Scientist: The surface this antibody Fv covers on SdhE, a bacterial FAD assembly factor, is a helix and adjoining loop where basic residues surround a tryptophan, with an acidic, polar patch alongside.

Target: MGEQMGKLRWRCRRGMKELDLLTLGYLERHYPTAPAEEQQAFADLLELQDPLLMSYMVGRETPADATTARVVGVMRTLLNEADGV

Starting Fv: VH: QVQLQQSGPRLVRPSQTLSLTCAISGDSVTSLGYAWNWIRQSPSRGLEWLGYTFYDEIWVNDYAVSVKSRITVNPDTSRNQFTLQLNSVTPEDTALYYCARLRSPKAFDYWGQGTLVTVSS VL: QSALTQPASVSGSPGQSITISCTGTSSDIGGNDFVSWYQQHPDKAPKVLLYYVNTRPSGVSSRFSGSKSGNTASLTISGLQAEDQADYHCSSIDKNDHTVFGGGTKLTVL

Folding the sequences together gives this model.
């Protein structure tokens, strides 16, 4: 758990503040209790290039896969919470 | 500017432990989003990734399957460096060894100068 | 044996374009966009040319470009110059999140 979480956390640090906030937020708050298919969808999202991942986060594009779209939806809510701070 | 400076012995006898050090300047071994790697190169195998260490709340290590039973990569925060220890070496471990910084999830952007290590009797 | 397959050598004349292939599997090249390319001159450490398939770091000439299709990534060098004579290595991430390299390609500029 700790080693696997450490590797995922490392993958979340992309050097772009907005992406780092959203991916780390999901990893810390949602990933531990998410269904296995959503955990895998999140890990797969981390394999994407930053421009595409960012387009999902800001709502310019939505993944075709329903499970992935749900994970993106959760991360989008974290963006709204960060903006409200 | 980031620089990686390698040091360590160039001749090691079979069955001994190969130990190399990579000193970091212009960055910290604890910098978030970076991993500190050892890679070796030989004419027969080309470039071969060996393992890394990185800090993110805890120290995380991972190692190539081919060496996992014999390798350790250790950070040293007080000297701002990291080390390779490869136990029980054989002539197959003869190679040019590099340390390199990996920026997640991009590429190896800074490399040490290389250390040619020969394993022989 | 290297995890990714590259041709052992390629050659070209100044001004021409050449392409170096890097073939893996659906578990590495086909499974993610973490494809990178390194140039290595004799007695020097490798230097990154491309990452994320086709992104150039600052200071790398636009003559270098990359692509991938299925399980094969490609590095293209246009306007070939004498200083491009070097070894070229591809890299990817495998299913264990481990870095893997190709066997390397020696480019000769004739």
């Amino acid at each position: 758990m700790g080693e696997q979480m450490g590797k995922l956390r490392w993958r979340c640090r992309r050097g772009m503040k907005e992406l780092d906030l959203l991916t780390l937020g999901y990893l810390e708050r949602h990933y531990p209790t998410a269904p296995a298919e959503e955990q895998q969808a999140f890990a797969d999202l981390l394999e994407l290039q930053d421009p595409l991942l960012m387009s999902y986060m800001v709502g310019r594009e939505t993944p075709a896969d329903a499970t992935t779209a749900r994970v993106v939806g959760v991360m989008r809510t974290l963006l709204n919470e960060a903006d409200g701070v | 500017q980031v620089q990686l400076q390698q040091s360590g012995p160039r001749l090691v006898r079979p069955s001994q432990t190969l130990s190399l050090t990579c000193a970091i300047s212009g960055d910290s071994v604890t910098s978030l989003g970076y991993a500190w790697n050892w890679i070796r190169q030989s004419p027969s195998r080309g470039l071969e990734w060996l393992g890394y260490t990185f800090y993110d709340e805890i120290w995380v290590n991972d190692y190539a399957v081919s060496v996992k039973s014999r390798i350790t990569v250790n950070p040293d925060t007080s000297r701002n460096q990291f080390t390779l220890q490869l136990n029980s070496v054989t002539p197959e471990d003869t190679a040019l060894y590099y340390c390199a910084r990996l920026r997640s999830p991009k590429a190896f952007d800074y490399w040490g100068q290389g250390t040619l290590v020969t394993v022989s009797s | 044996q290297s995890a990714l397959t590259q041709p052992a050598s390629v050659s070209g004349s100044p001004g021409q374009s050449i392409t170096i292939s890097c073939t893996g599997t659906s578990s590495d090249i086909g499974g993610n966009d973490f494809v990178s390319w390194y140039q290595q001159h004799p007695d020097k450490a490798p230097k990154v040319l491309l990452y994320y398939v086709n992104t150039r770091p600052s200071g790398v000439s636009s003559r270098f470009s990359g692509s991938k299709s299925g399980n094969t990534a490609s590095l293209t060098i246009s306007g070939l110059q004498a200083e491009d004579q070097a070894d070229y290595h591809c890299s990817s991430i495998d299913k264990n999140d481990h870095t893997v390299f190709g066997g390397g390609t020696k480019l000769t500029v004739l």

Colleague: Every structure here, like every gain, loss or tie, is computed rather than measured. HC and LC mark the binder's heavy and light chains, each numbered sequentially; unprefixed residues are the target's.

Scientist: HC Asn61 in CDR-H2 grazes Glu3 and Lys7, and HC Arg103 in CDR-H3 grazes Arg14 and Gly15. Do HC Asn61Thr and HC Arg103Lys weaken or strengthen the grip?

Colleague: Neither; the predicted grip is essentially unchanged, so the starting design remains the template. Of those contacts only Glu3 persists, suggesting the others contribute little.

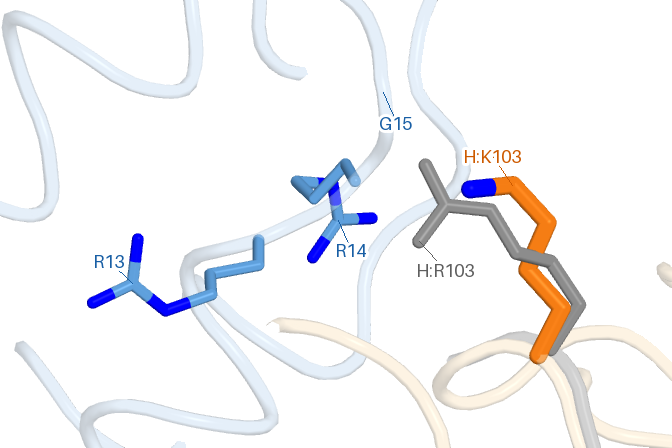
HC Arg103Lys near Arg13, Arg14 and Gly15, with the old side chain gray, the new orange and target residues blue. Throughout, dashed lines are the polar contacts of just the one model drawn; some don't hold up in repeat predictions, and the text doesn't count them.

Scientist: HC Phe54 in CDR-H2 lies against Gly6, Lys7 and Trp10. How would you classify HC Phe54Met?

Colleague: Affinity-reducing, by prediction. No reliable pose emerges, but methionine probably matches this helix face less well than a flat ring.

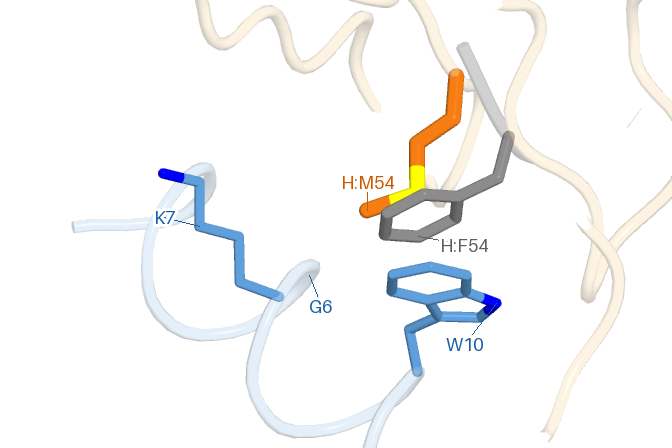
HC Phe54Met with Gly6, Lys7 and Trp10.

Scientist: HC Asp56 in CDR-H2 salt-bridges Arg9 and Arg13; LC Asp33 in CDR-L1 contacts Gln49. Is HC Asp56Ser with LC Asp33Glu predicted to improve on the template?

Colleague: No, roughly equal. The serine hydrogen-bonds to Gly6's backbone, and the glutamate skims Glu47 and Gln49. New hydrogen bonds may offset the lost bridges.

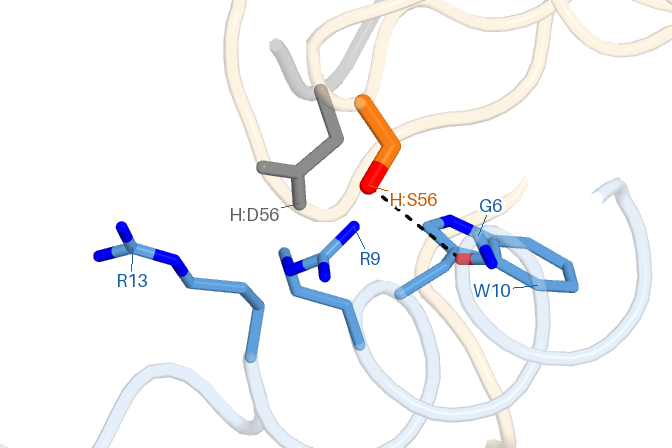
HC Asp56Ser with Gly6, Arg9 and Arg13.

Scientist: HC Glu57 rests on Arg9, and LC Phe34 on Arg11 and Glu47. What do HC Glu57Tyr and LC Phe34Tyr do to the grip?

Colleague: They are predicted to weaken it. The pose is uncertain, so contacts cannot explain why.

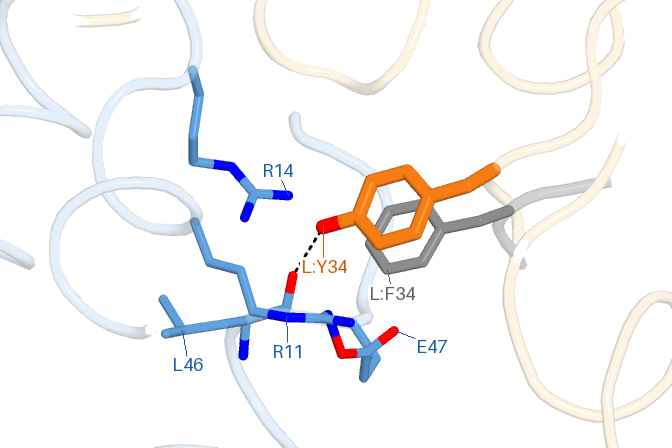
LC Phe34Tyr with Arg11 and Glu47.

Scientist: HC Pro105 in CDR-H3 only brushes Arg14. How is HC Pro105Arg classified?

Colleague: As affinity-enhancing in the prediction, and it becomes the template. The arginine lies along Trp10 and Arg11 and salt-bridges Glu47, apparently outweighing repulsion from Arg11. HC Lys106 also gains a hydrogen bond to Arg14's backbone.

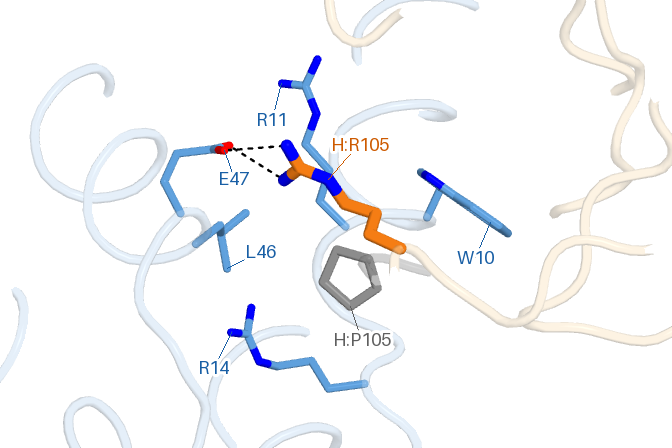
HC Pro105Arg with Trp10, Arg11 and Glu47.

Scientist: HC Asp56 pairs with Arg9 and Arg13, while LC Tyr52 in CDR-L2 skims Gln49 and Asp50. Is HC Asp56Tyr with LC Tyr52His an improvement?

Colleague: No, a large predicted step backward, without a dependable pose. A bulky neutral ring may suit those arginines poorly, though either substitution could be responsible.

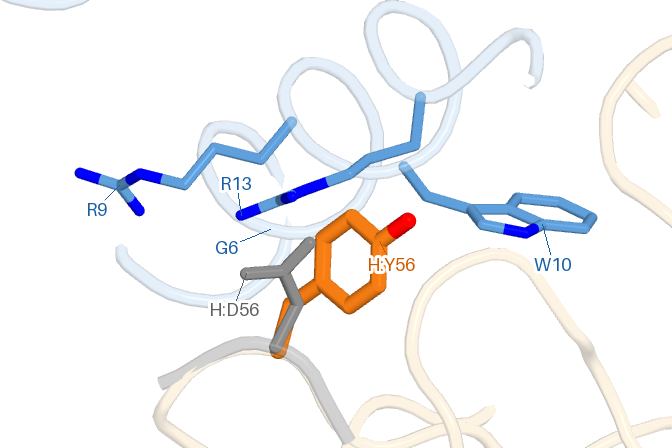
HC Asp56Tyr with Arg9, Trp10 and Arg13.

Scientist: HC Ser104 hydrogen-bonds to Arg13's backbone, and LC Tyr52 still skims Gln49 and Asp50. Do HC Ser104Gly and LC Tyr52Asn loosen or tighten the grip?

Colleague: They tighten the modelled grip, and both enter the template. The glycine hardly meets Trp10 and Arg13, but the asparagine rests against Gln49 and hydrogen-bonds to it. That amide pairing may help, as may a more flexible CDR-H3.

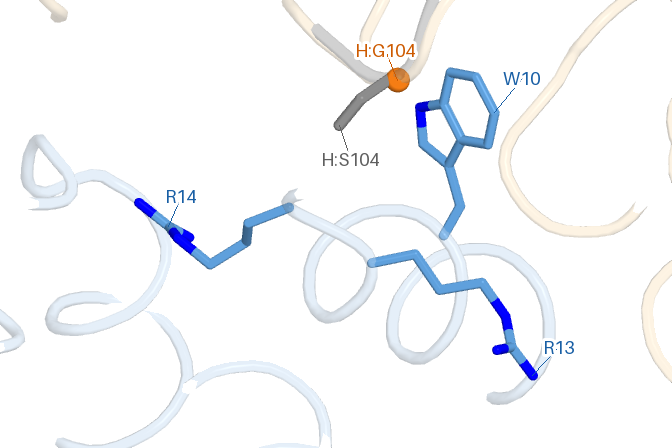
HC Ser104Gly with Trp10, Arg13 and Arg14.

Scientist: HC Leu32 in CDR-H1 leans on Arg13; LC Asp97 in CDR-L3 salt-bridges Arg11. Classify the mutant with HC Leu32Lys and LC Asp97Gln.

Colleague: Affinity-reducing, as computed. The lysine puts positive charge beside Arg13, and the glutamine touches Arg11 without a salt bridge. Both plausibly worsen the charge match.

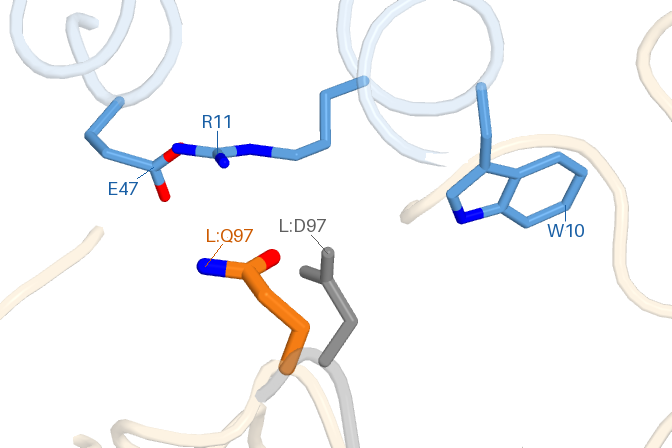
LC Asp97Gln with Trp10, Arg11 and Glu47.

Scientist: HC Asp56 bridges Arg9 and Arg13, and LC Asn52 hydrogen-bonds to Gln49. Does HC Asp56Trp with LC Asn52Ser beat the template?

Colleague: No, it is predicted to be far worse. There is no trustworthy pose, but removing the acid and shortening Gln49's partner could both cost interactions.

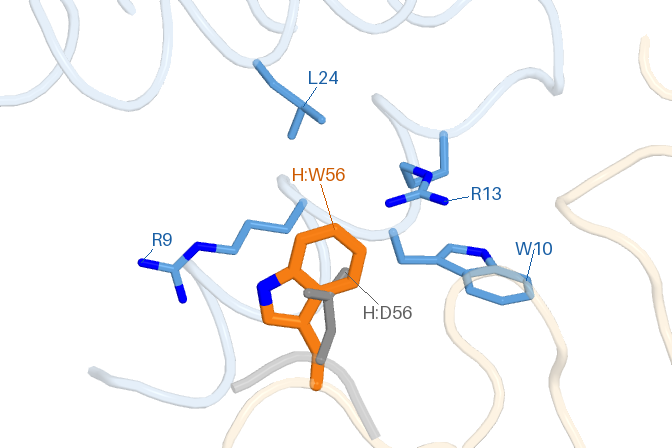
HC Asp56Trp with Arg9, Trp10 and Arg13.

Scientist: HC Gly104 lightly touches Trp10 and Arg13; LC Phe34 sits against Glu47. How do HC Gly104Ile and LC Phe34Ile affect the grip?

Colleague: They greatly weaken the predicted grip. HC Ile104 presses on Trp10 and Arg13, LC Ile34 has no lasting contact, and the binder shifts, losing CDR-H1 packing. Added bulk in CDR-H3 may displace it.

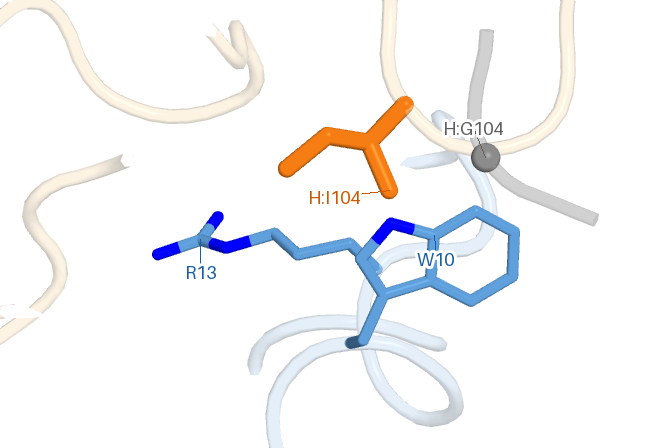
HC Gly104Ile with Trp10 and Arg13.

Scientist: HC Tyr34 in CDR-H1 grazes Trp10, and HC Asp56 pairs with Arg9 and Arg13. Which class fits HC Tyr34Asp with HC Asp56Glu?

Colleague: Affinity-enhancing, by prediction; this is the new template. HC Asp34 still only grazes Trp10. HC Glu56 keeps the Arg13 bridge and lies across Gly6, Arg9 and Trp10. Longer reach, extra negative charge near this basic helix, or both may help.

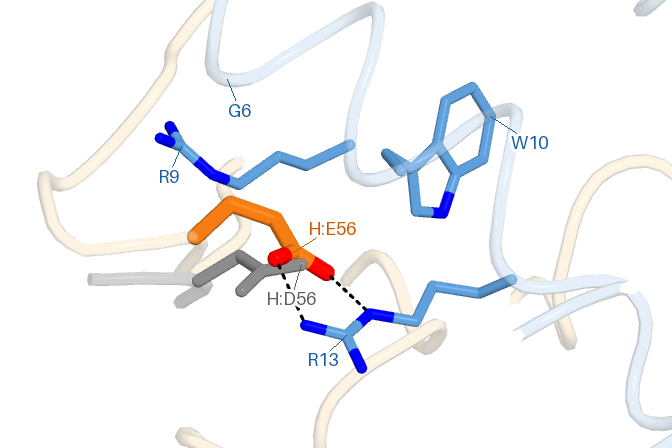
HC Asp56Glu with Gly6, Arg9, Trp10 and Arg13.

Scientist: HC Leu102 rests on Trp10, and HC Gly104 brushes Trp10 and Arg13. Are HC Leu102Trp and HC Gly104His together an improvement?

Colleague: No, a large computed setback. The tryptophan retains Trp10 and the histidine reaches Arg14 and Gly15, but HC Arg105 and HC Lys106 lose their hydrogen bonds to the target's backbone. The larger residues probably disturb CDR-H3.

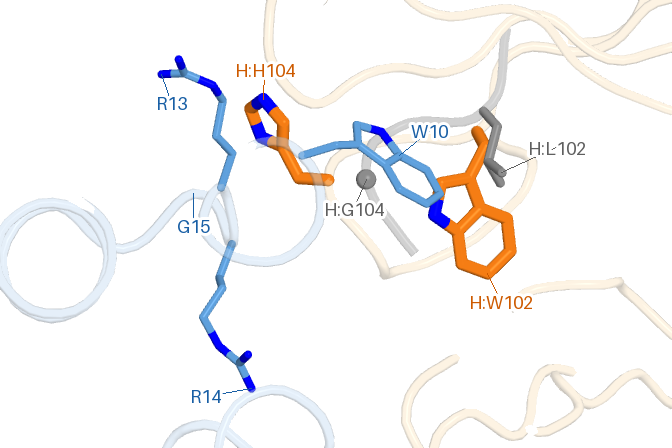
HC Gly104His and HC Leu102Trp with Trp10, Arg14 and Gly15.

Scientist: LC Asp33 contacts Gln49. Does LC Asp33Ser weaken or strengthen the grip?

Colleague: Neither, as modelled, so the template stands. Serine makes the same contact, suggesting charge is dispensable there.

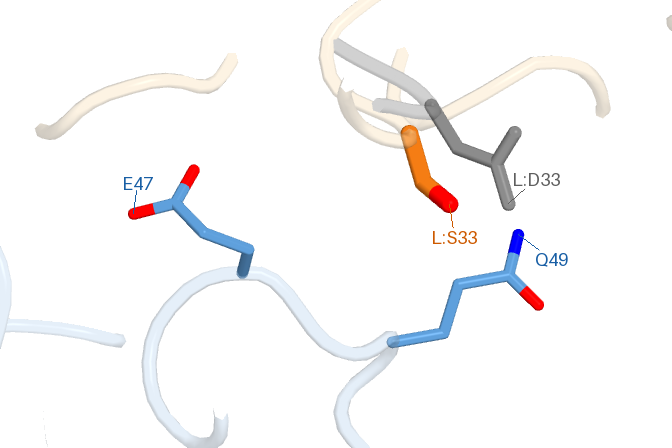
LC Asp33Ser with Glu47 and Gln49.

Scientist: LC Asp97 touches Trp10 and salt-bridges Arg11. Where does LC Asp97Ser fall?

Colleague: It is predicted to be affinity-reducing. Serine scarcely reaches either residue, and the missing salt bridge is the likely cost.

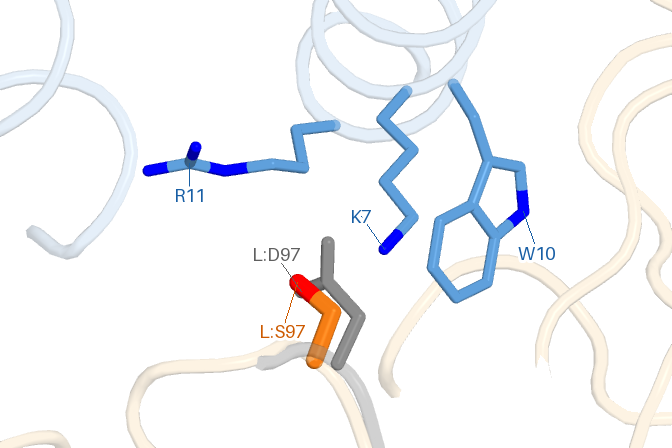
LC Asp97Ser with Lys7, Trp10 and Arg11.

Scientist: HC Glu56 spans Gly6, Arg9 and Trp10 and bridges Arg13; HC Glu57 bridges Arg9, close to Glu28. Does HC Glu56Asp with HC Glu57Tyr improve on the template?

Colleague: No, a predicted step backward. The aspartate bridges both arginines but leaves Gly6 and Trp10, while the tyrosine merely brushes Arg13. Lost packing or the lost acid could explain it.

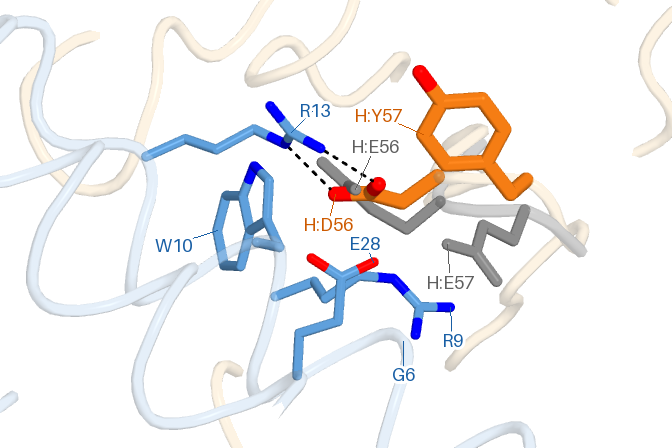
HC Glu56Asp and HC Glu57Tyr with Arg9, Arg13 and Glu28.

Scientist: LC Asp97 still holds Trp10 and Arg11. What does LC Asp97Tyr do to the grip?

Colleague: It sharply weakens the computed grip. The ring lies against Lys7 and Arg11 without a salt bridge, and neighbouring LC Asn96 loses its hydrogen bond to Lys7. Bulk seems to compound the loss of charge.

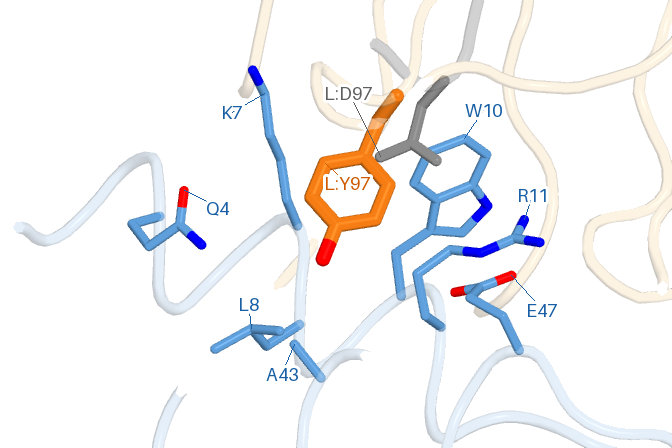
LC Asp97Tyr with Lys7, Trp10 and Arg11.

Scientist: HC Phe54 covers Gly6, Lys7 and Trp10. Classify HC Phe54Trp.

Colleague: Strongly affinity-reducing, in the prediction. Tryptophan covers the same residues, but HC Val60 loses packing against Gly6 and Lys7, and framework HC Asp62 against Lys7. The larger ring may hold its neighbours off the helix.

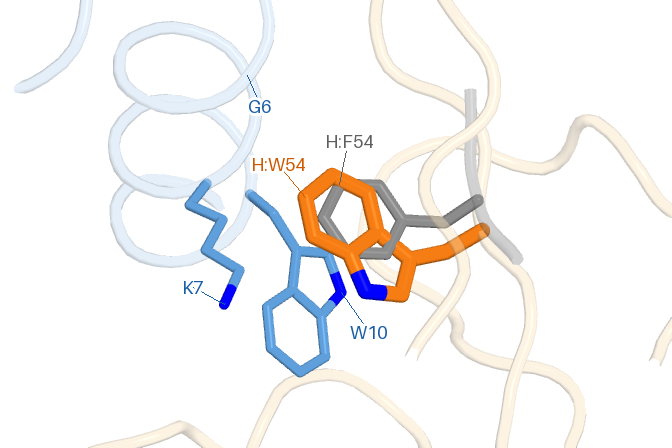
HC Phe54Trp with Gly6, Lys7 and Trp10.

Scientist: HC Arg105 lies along Trp10 and Arg11, near Arg14, hydrogen-bonding to Leu46's backbone and bridging Glu47. Is HC Arg105Glu an improvement?

Colleague: No, a large predicted step backward. Glutamate keeps the packing and bridges Arg11, but gives up Leu46 and Glu47. Reaching those two apparently matters more than relieving repulsion from the target's arginines.

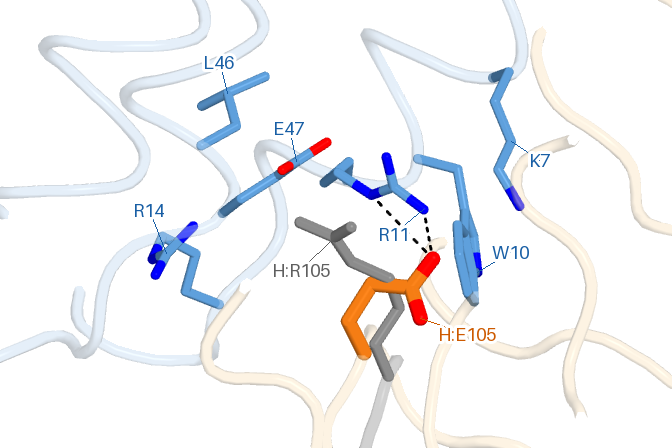
HC Arg105Glu with Arg11, Leu46 and Glu47.

Scientist: Which design comes out best overall?

Colleague: The one carrying HC Tyr34Asp, HC Asp56Glu, HC Ser104Gly, HC Pro105Arg and LC Tyr52Asn. It is predicted to bind far better than the start, with a confidently modelled interface.

Final Fv: VH: QVQLQQSGPRLVRPSQTLSLTCAISGDSVTSLGDAWNWIRQSPSRGLEWLGYTFYEEIWVNDYAVSVKSRITVNPDTSRNQFTLQLNSVTPEDTALYYCARLRGRKAFDYWGQGTLVTVSS VL: QSALTQPASVSGSPGQSITISCTGTSSDIGGNDFVSWYQQHPDKAPKVLLYNVNTRPSGVSSRFSGSKSGNTASLTISGLQAEDQADYHCSSIDKNDHTVFGGGTKLTVL

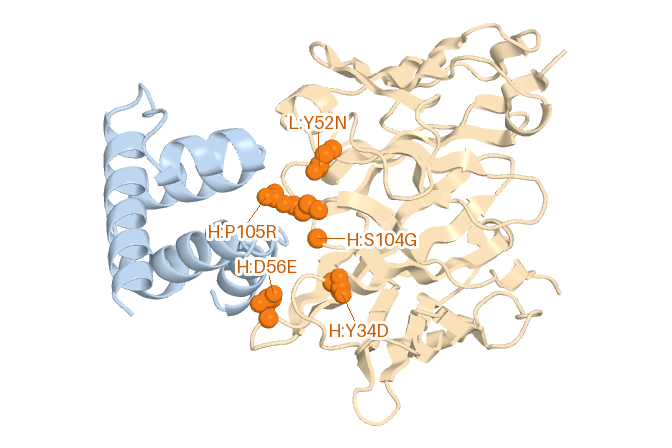
The final complex, target pale blue and binder pale orange, with side chains that differ from the start as orange spheres.

Scientist: What does this target want from a binder?

Colleague: The predictions favor snug packing around Trp10, ringed by acids facing Lys7, Arg9, Arg11 and Arg13. Single substitutions make the clearest case for phenylalanine at HC 54, aspartate at LC 97 opposite Arg11, and arginine at HC 105 reaching Glu47 and Leu46's backbone.

Paired substitutions suggest, less firmly, glutamates at HC 56 and HC 57, glycine at HC 104, and asparagine at LC 52 beside Gln49. They also argue for keeping HC Leu32, HC Leu102 and LC Phe34, while HC Asp34's own contribution remains unresolved. HC 61, HC 103 and LC 33 tolerate the changes tried.

The predictions disfavor large rings at HC 56, HC 57 and LC 97, extra bulk at HC 54 and HC 104, and making CDR-H3 acidic at HC 105. Even on this basic surface, they favor matching each charge to the particular target residues within its reach.